One arginine stands out on a helix of the target, a putative nickel-responsive regulator from Halobacteria: two helices of the starting minibinder and the loop between them all converge on it. Every structure here is computed, and each effect on binding comes from calculation rather than experiment.

Target sequence: MSEDLDRMSVTLPPDLLGDLDGVVDAGDYDSRSEATRDALRAFVTEFNRQTDLAGALSGTVVVLYDHDDADVAAEMTSLQHEFADTIIAVHHVHLRSHLCLESIAVDGDGEDIEALLARLRPLKGVQQVKLTVVEVDSETDHHS

Starting binder: SIYDDILEMLNSSSDEEMEEVMREGQEYARKHGLLDPDMNYVAVRLFDKDDPDKVLHELVITANEFREALQQEARNR

Co-folded model of the target and the binder:
């Protein structure tokens, strides 16, 4: 643990507090805190395993969001400018009703891709953010 | 990495400490006007040792991602 860190906090939306109470009432967990720790550990462990952030990565970020929320549409322009060296292409798809899907092709350092995800997840209207990574072979088959 | 720091803190916390972590998270969000009915994410914040209000790192998880992790872990118990 970094020596600059003292403490952690966790903020949860009200709807998730209800979900936590549900698993406690079902007897799966003894408390909200036990359930919260377990869910966070599972997410971080899985993300850390699936995403090797060392080195260059190529992949696709998929964002499912409510298009009636202006925050996502306005922020995408800023994100494309800020992450211009990482974002290759953006495909906008209208699914149905008020839902949109952005397919963002990325190529760059894993740290830059992680920073992009960190900017997308908290945007109002965002419901899901998924990353699929294809590891770029840095070795060549050609011999001198 | 932030992920390793978060895991270490989660693994070393008691249930009572985790309750305080959650209570402090709700207080931080209330103080900064971040709680509203449309909130759709979980925020994990790591604070500076010397400045109790300075956030050094923030991990954001969508509510759906958290719910998926919770449901999977509950199923596995």
């Amino acid at each position: 643990m970094s020596e600059d860190l003292d403490r952690m906090s966790v903020t949860l939306p009200p709807d998730l507090l209800g979900d936590l109470d549900g698993v406690v009432d079902a007897g799966d967990y003894d408390s909200r805190s036990e359930a919260t720790r377990d869910a966070l550990r599972a997410f971080v462990t899985e993300f850390n395993r699936q995403t090797d952030l060392a080195g260059a990565l190529s992949g696709t970020v998929v964002v499912l969001y409510d298009h009636d929320d202006a925050d996502v549409a306005a922020e995408m322009t800023s994100l494309q400018h800020e992450f211009a060296d990482t974002i290759i292409a953006v495909h906008h798809v209208h699914l149905r009703s008020h839902l949109c899907l952005e397919s963002i092709a990325v190529d760059g350092d894993g740290e830059d891709i992680e920073a992009l995800l960190a900017r997308l997840r908290p945007l109002k209207g965002v419901q899901q953010v998924k990353l699929t990574v294809v590891e770029v072979d840095s070795e060549t088959d050609h011999h001198s | 990495s932030i992920y390793d720091d978060i895991l270490e803190m989660l693994n070393s916390s008691s249930d009572e400490e985790m309750e305080e972590v959650m209570r402090e998270g709700q207080e931080y969000a209330r103080k900064h006007g971040l709680l509203d009915p449309d909130m759709n994410y979980v925020a994990v914040r790591l604070f500076d040792k010397d400045d109790p209000d300075k956030v050094l790192h923030e991990l954001v998880i969508t509510a759906n991602e958290f719910r998926e992790a919770l449901q999977q872990e509950a199923r596995n118990r």

That arginine is the target's Arg37. Elsewhere, the binder's first strand pairs with the target strand running from Arg7 to Thr11, and its third helix lies against the target's helices. Each design alters the current lead, initially the starting binder, and is compared with it.

Q: What happens when the binder's third helix takes arginine 67 to lysine and alanine 74 to histidine?

A: The design is predicted to bind about as well, so the lead stands. Lysine retains the positive charge and the salt bridge to the target's Asp19, and still rests against its Leu16. Histidine touches the target's Asp28, just as alanine does.

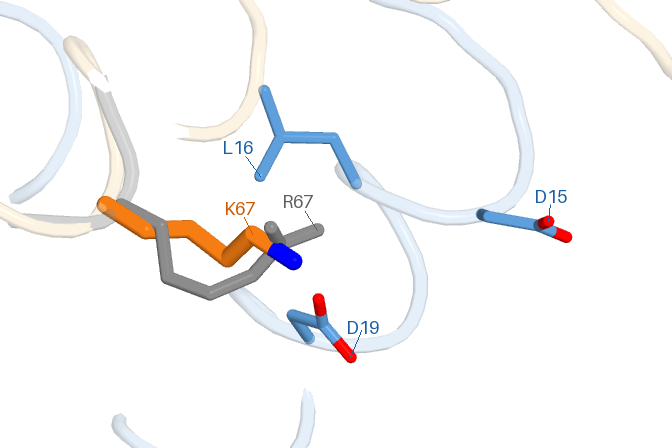
Arginine 67 to lysine near the target's Asp15, Leu16 and Asp19, with the old side chain gray, the new one orange and target residues blue. Dashes in these pictures mark polar contacts in a single prediction; the discussion ignores those that don't recur across predictions.

Q: What about methionine 18 to glutamate in the second helix, with glutamate 65 to alanine in the third?

A: Predicted binding holds level, and neither is kept. Glutamate lies against the target's Ser33 and Arg37, as methionine does. Alanine still touches the target's Phe43 but gives up a salt bridge to its Arg121, suggesting that this bridge is dispensable.

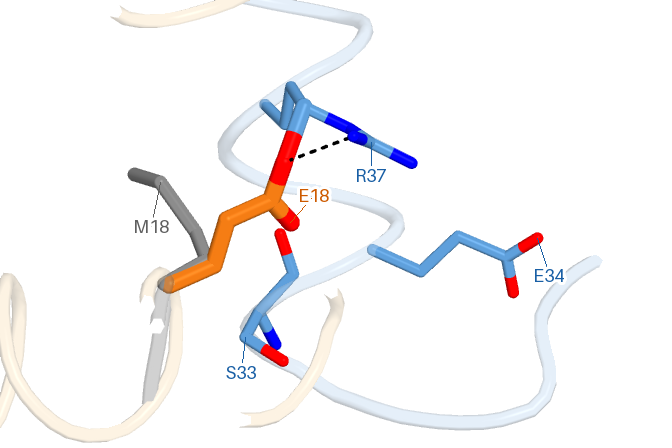
Methionine 18 to glutamate near the target's Ser33, Glu34 and Arg37, with the old binder overlaid on the new pose.

Q: How does the binder fare with histidine 57 to lysine in its second strand and alanine 69 to tyrosine in its third helix?

A: The pair is predicted to improve binding, and this design becomes the current lead. Lysine settles against the target's Leu5, which histidine only grazes. Alanine contacts the target's Ala39, whereas tyrosine reaches its Ala42, Phe43 and Glu46. The ring may help by covering more of that helix, but neither substitution is tested alone, so the credit cannot be divided.

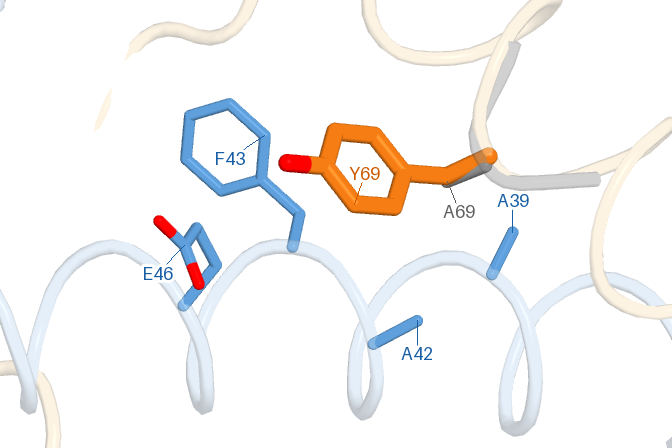
Alanine 69 to tyrosine beside the target's Ala39, Ala42, Phe43 and Glu46.

Q: Farther along the third helix, what does alanine 74 to isoleucine do?

A: It is predicted to leave binding much the same, and the lead is unchanged. The larger nonpolar side chain adds the target's Val23 and Tyr29 to the existing contact with its Asp28. Meanwhile, the binder's Ala63 slips off the target's Leu16. New contacts at one position need not bring a net gain.

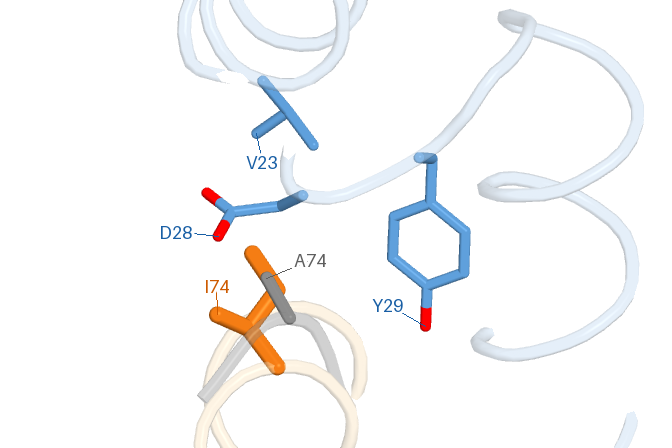
Alanine 74 to isoleucine among the target's Val23, Asp28 and Tyr29.

Q: What follows from valine 60 to phenylalanine in the second strand?

A: This design is predicted to bind better and takes over as the current lead. Valine touches the target's Arg121 and Pro122, while phenylalanine in this model touches only the proline. The binder's Tyr41 also meets that proline, and its Tyr69 gains the target's Ala39. The benefit may come from this wider settling, since the contacts at position 60 alone do not explain it.

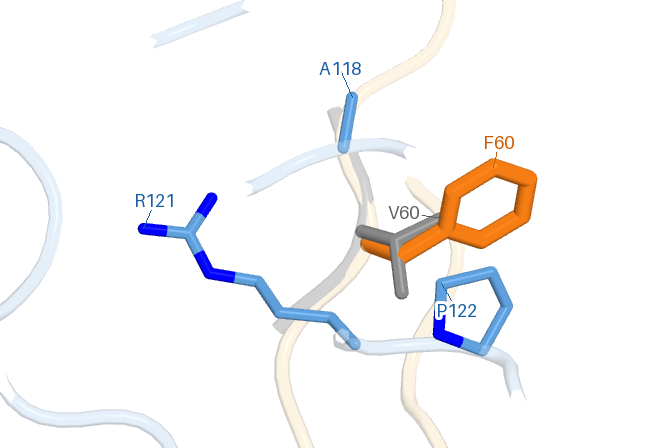
Valine 60 to phenylalanine near the target's Ala118, Arg121 and Pro122.

Q: How does the first strand respond to alanine 43 to valine together with valine 44 to proline?

A: Binding is predicted to stay about the same, and both are set aside. Position 43 keeps its backbone hydrogen bonding with the target's Thr11. Proline only brushes the target's Met8 and Val10, where valine sits firmly. Proline lacks a backbone NH and usually suits strands poorly, yet the pair shows no clear cost.

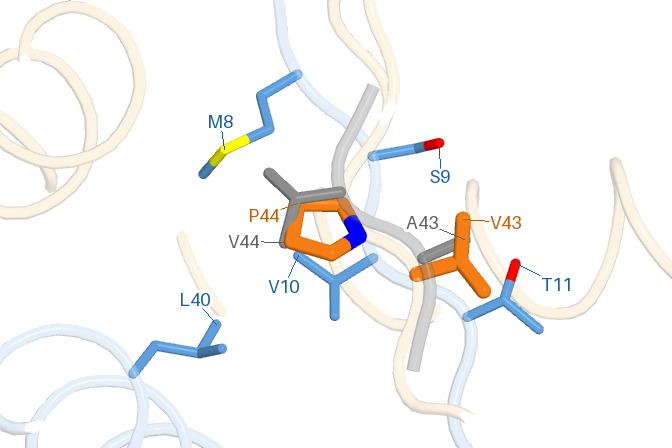
Valine 44 to proline and alanine 43 to valine along the target's Met8, Ser9, Val10, Thr11 and Leu40.

Q: Suppose the second helix takes valine 21 to glutamine and a loop takes lysine 49 to glutamine?

A: The prediction hardly moves, so the lead stays. Gln21 loses packing against the target's Ser9 and Val10 but preserves the Met8 contact and the backbone bond to Val10. Gln49 still touches the target's Asp4, though without lysine's backbone bond to it or contact with Asp6.

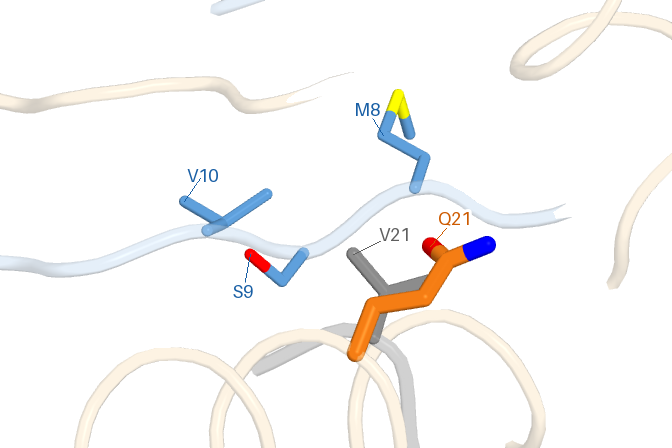
Valine 21 to glutamine beside the target's Met8, Ser9 and Val10.

Q: What is the effect of alanine 29 to glutamate in the second helix?

A: Predicted binding is essentially unchanged, and alanine remains. Glutamate leans on the target's Thr11, which alanine scarcely reaches, but the binder's Arg45 loses its hydrogen bond to the same threonine. One contact may simply offset the other.

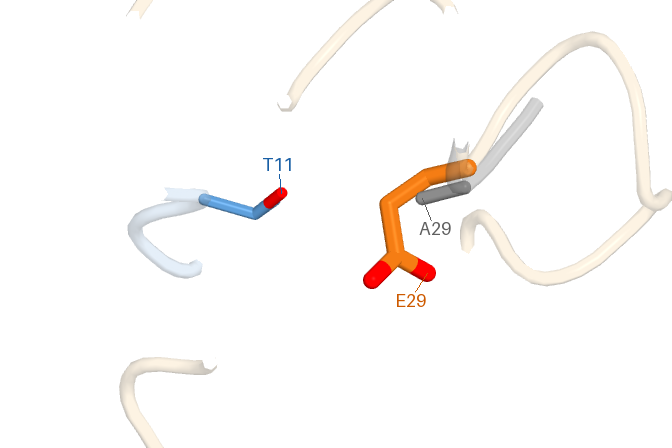
Alanine 29 to glutamate next to the target's Thr11.

Q: And methionine 9 to tyrosine, in the first helix?

A: It is predicted to bind comparably and is not adopted. Flexible methionine touches the target's Met1, Leu5, Arg7 and Met8, while the stiffer tyrosine keeps only the last two. The contacts nearest the target's N terminus therefore seem to contribute little here.

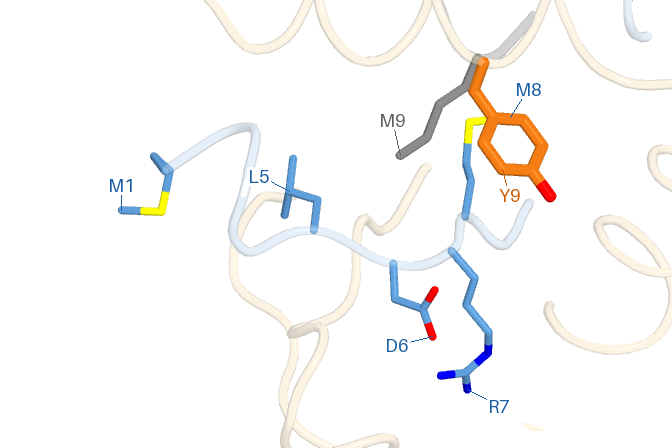
Methionine 9 to tyrosine near the target's Met1, Leu5, Asp6, Arg7 and Met8.

Q: What comes of tyrosine 41 to phenylalanine in the first strand?

A: No real change in binding is predicted, and the lead keeps tyrosine. Both rings rest on the target's Pro122, a common pairing for aromatic side chains. The hydroxyl appears unnecessary.

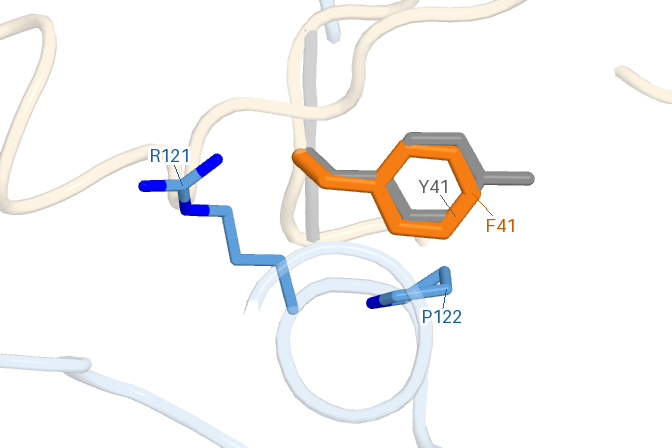
Tyrosine 41 to phenylalanine by the target's Arg121 and Pro122.

Q: In the same strand, how does arginine 45 to serine turn out?

A: The design is predicted to bind about equally, leaving the lead in place. Serine loses arginine's hydrogen bond to the target's Thr11 but preserves backbone pairing with its Ser9. That pairing probably matters more than the side chain.

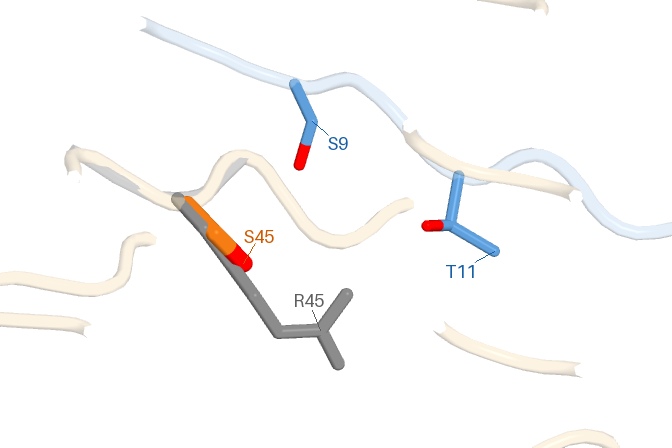
Arginine 45 to serine opposite the target's Ser9 and Thr11.

Q: What if valine 21 to phenylalanine in the second helix accompanies glutamate 68 to serine in the third?

A: Together they are predicted to be roughly neutral, and neither carries forward. Like glutamine before it, phenylalanine keeps the contact with the target's Met8 and the backbone bond to its Val10. Serine gives up the salt bridge to the target's Lys130 and finds no lasting partner. Exposed salt bridges often add little because water competes for the charges, which may apply here.

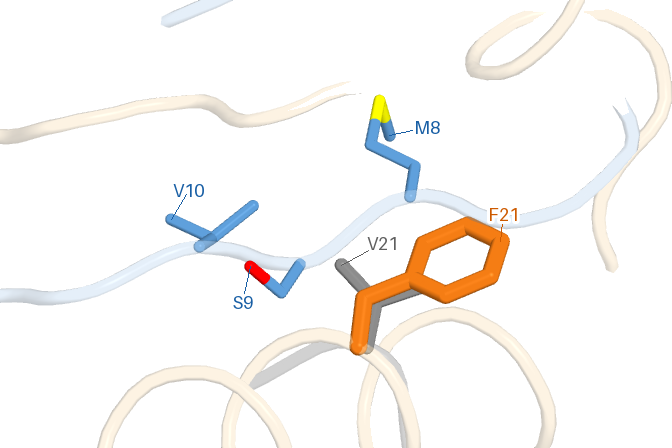
Valine 21 to phenylalanine beside the target's Met8, Ser9 and Val10.

Q: Back in the first strand, what does alanine 43 to glutamine do?

A: The substitution is predicted to improve binding and enters the current lead. Both residues make the same backbone pairing with the target's Thr11, so direct contacts do not explain the gain. Elsewhere, the binder's Ile6 picks up the target's Met8 and Leu40, and its Gln26 packs against Thr11, while its Met22 and Ala63 lose contacts. An indirect adjustment of the fit is plausible.

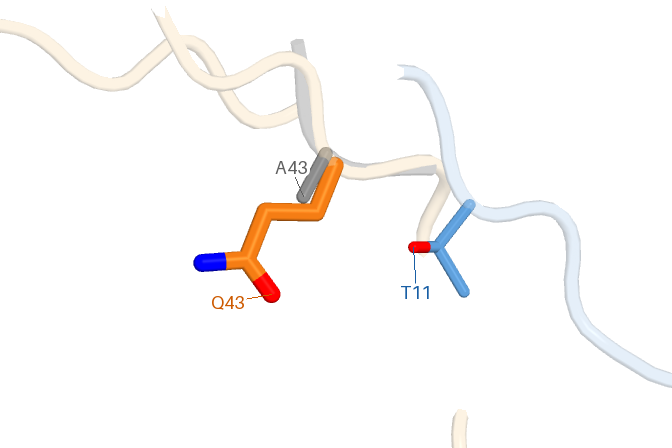
Alanine 43 to glutamine opposite the target's Thr11.

Q: How does leucine 56 to isoleucine play out in the second strand?

A: Predicted binding stays level, and leucine is retained. Isoleucine, whose branched shape suits strands, touches the target's Leu5, whereas leucine has no consistent contact in the current lead. Packing on this loop of the target seems to add little.

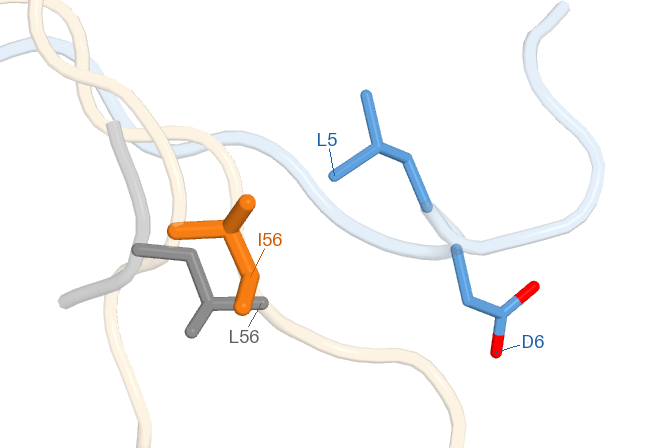
Leucine 56 to isoleucine near the target's Leu5 and Asp6.

Q: What happens with aspartate 15 to tyrosine, at the start of the binder's second helix?

A: It is predicted to bind much as the current lead does, and is not kept. Aspartate forms a salt bridge with the target's Arg37 but sits near its like-charged Glu34. Tyrosine trades that clash for packing and a hydrogen bond with Glu34. However, the salt bridge goes, as do hydrogen bonds from the binder's Ser13 and Ser14 to Arg37, so gains and losses may cancel.

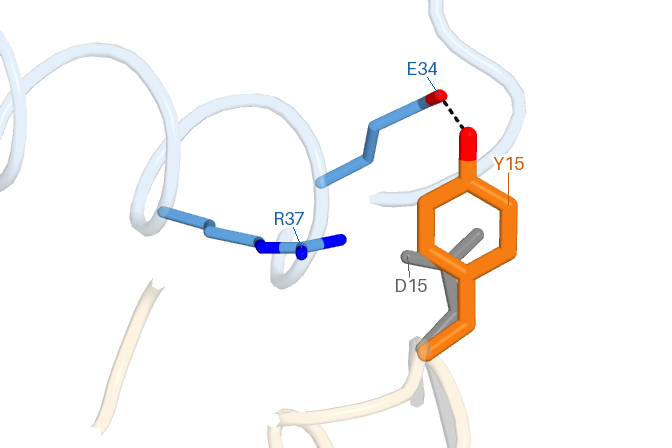
Aspartate 15 to tyrosine near the target's Glu34 and Arg37.

Q: What does phenylalanine 60 to threonine do in the second strand?

A: Binding is predicted to be similar, and phenylalanine stays. In the current lead it touches the target's Arg121 and Pro122 and makes a backbone hydrogen bond to the arginine. Threonine keeps both packing contacts without that bond. Because threonine is about the size of the original valine, neither bulk nor aromaticity readily explains the earlier gain.

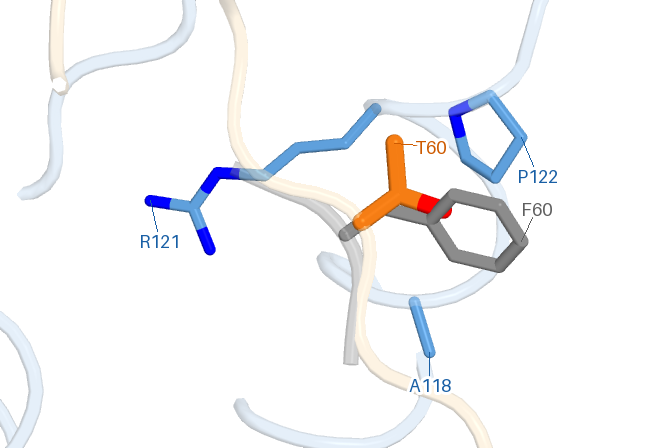
Phenylalanine 60 to threonine near the target's Ala118, Arg121 and Pro122.

The best design overall carries alanine 43 to glutamine, histidine 57 to lysine, valine 60 to phenylalanine and alanine 69 to tyrosine. It is predicted to bind far better than the starting binder, and its interface is modelled with confidence.

Final binder: SIYDDILEMLNSSSDEEMEEVMREGQEYARKHGLLDPDMNYVQVRLFDKDDPDKVLKELFITANEFREYLQQEARNR

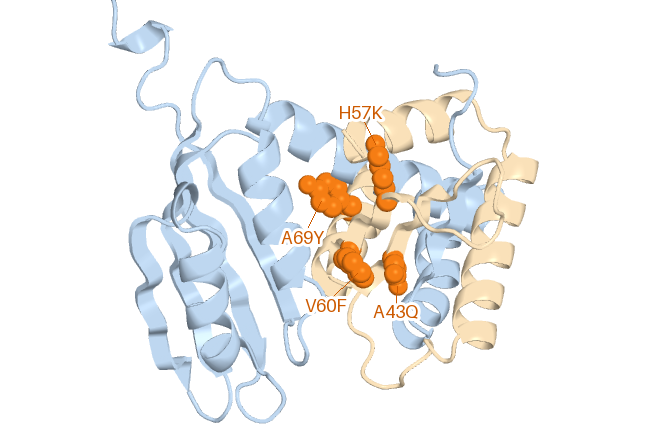
The whole final complex, with the target pale blue, the binder pale orange and side chains that differ from the start as orange spheres.

For this target, the predictions favor a binder that pairs its backbone with Arg7, Ser9 and Thr11, here through binder positions 47, 45 and 43, with glutamine preferred to alanine at 43. Nonpolar side chains cover the target's Met8, Leu40 and Val44 from the binder's Ile6, Leu7 and Leu10, and its Leu16 and Ala39 from the binder's Phe66 and Leu70. The binder's Ser13, Ser14 and Asp15 supply polar partners for the target's Arg37. Most of these supporting positions are never varied, so their importance is inferred from the models.

The predictions also favor tyrosine at binder position 69, across the target's Ala42 and Phe43, in combination with lysine at 57. Beside the target's Arg121 and Pro122, phenylalanine or threonine serves at binder position 60, and either aromatic ring tested serves at 41. No design is predicted to impair binding clearly, so no side chain is ruled out. What to avoid is relying on an isolated extra contact or salt bridge: added packing at binder positions 29, 56 and 74 brings no predicted gain, and designs lacking the bridges at 65 or 68 show no predicted loss.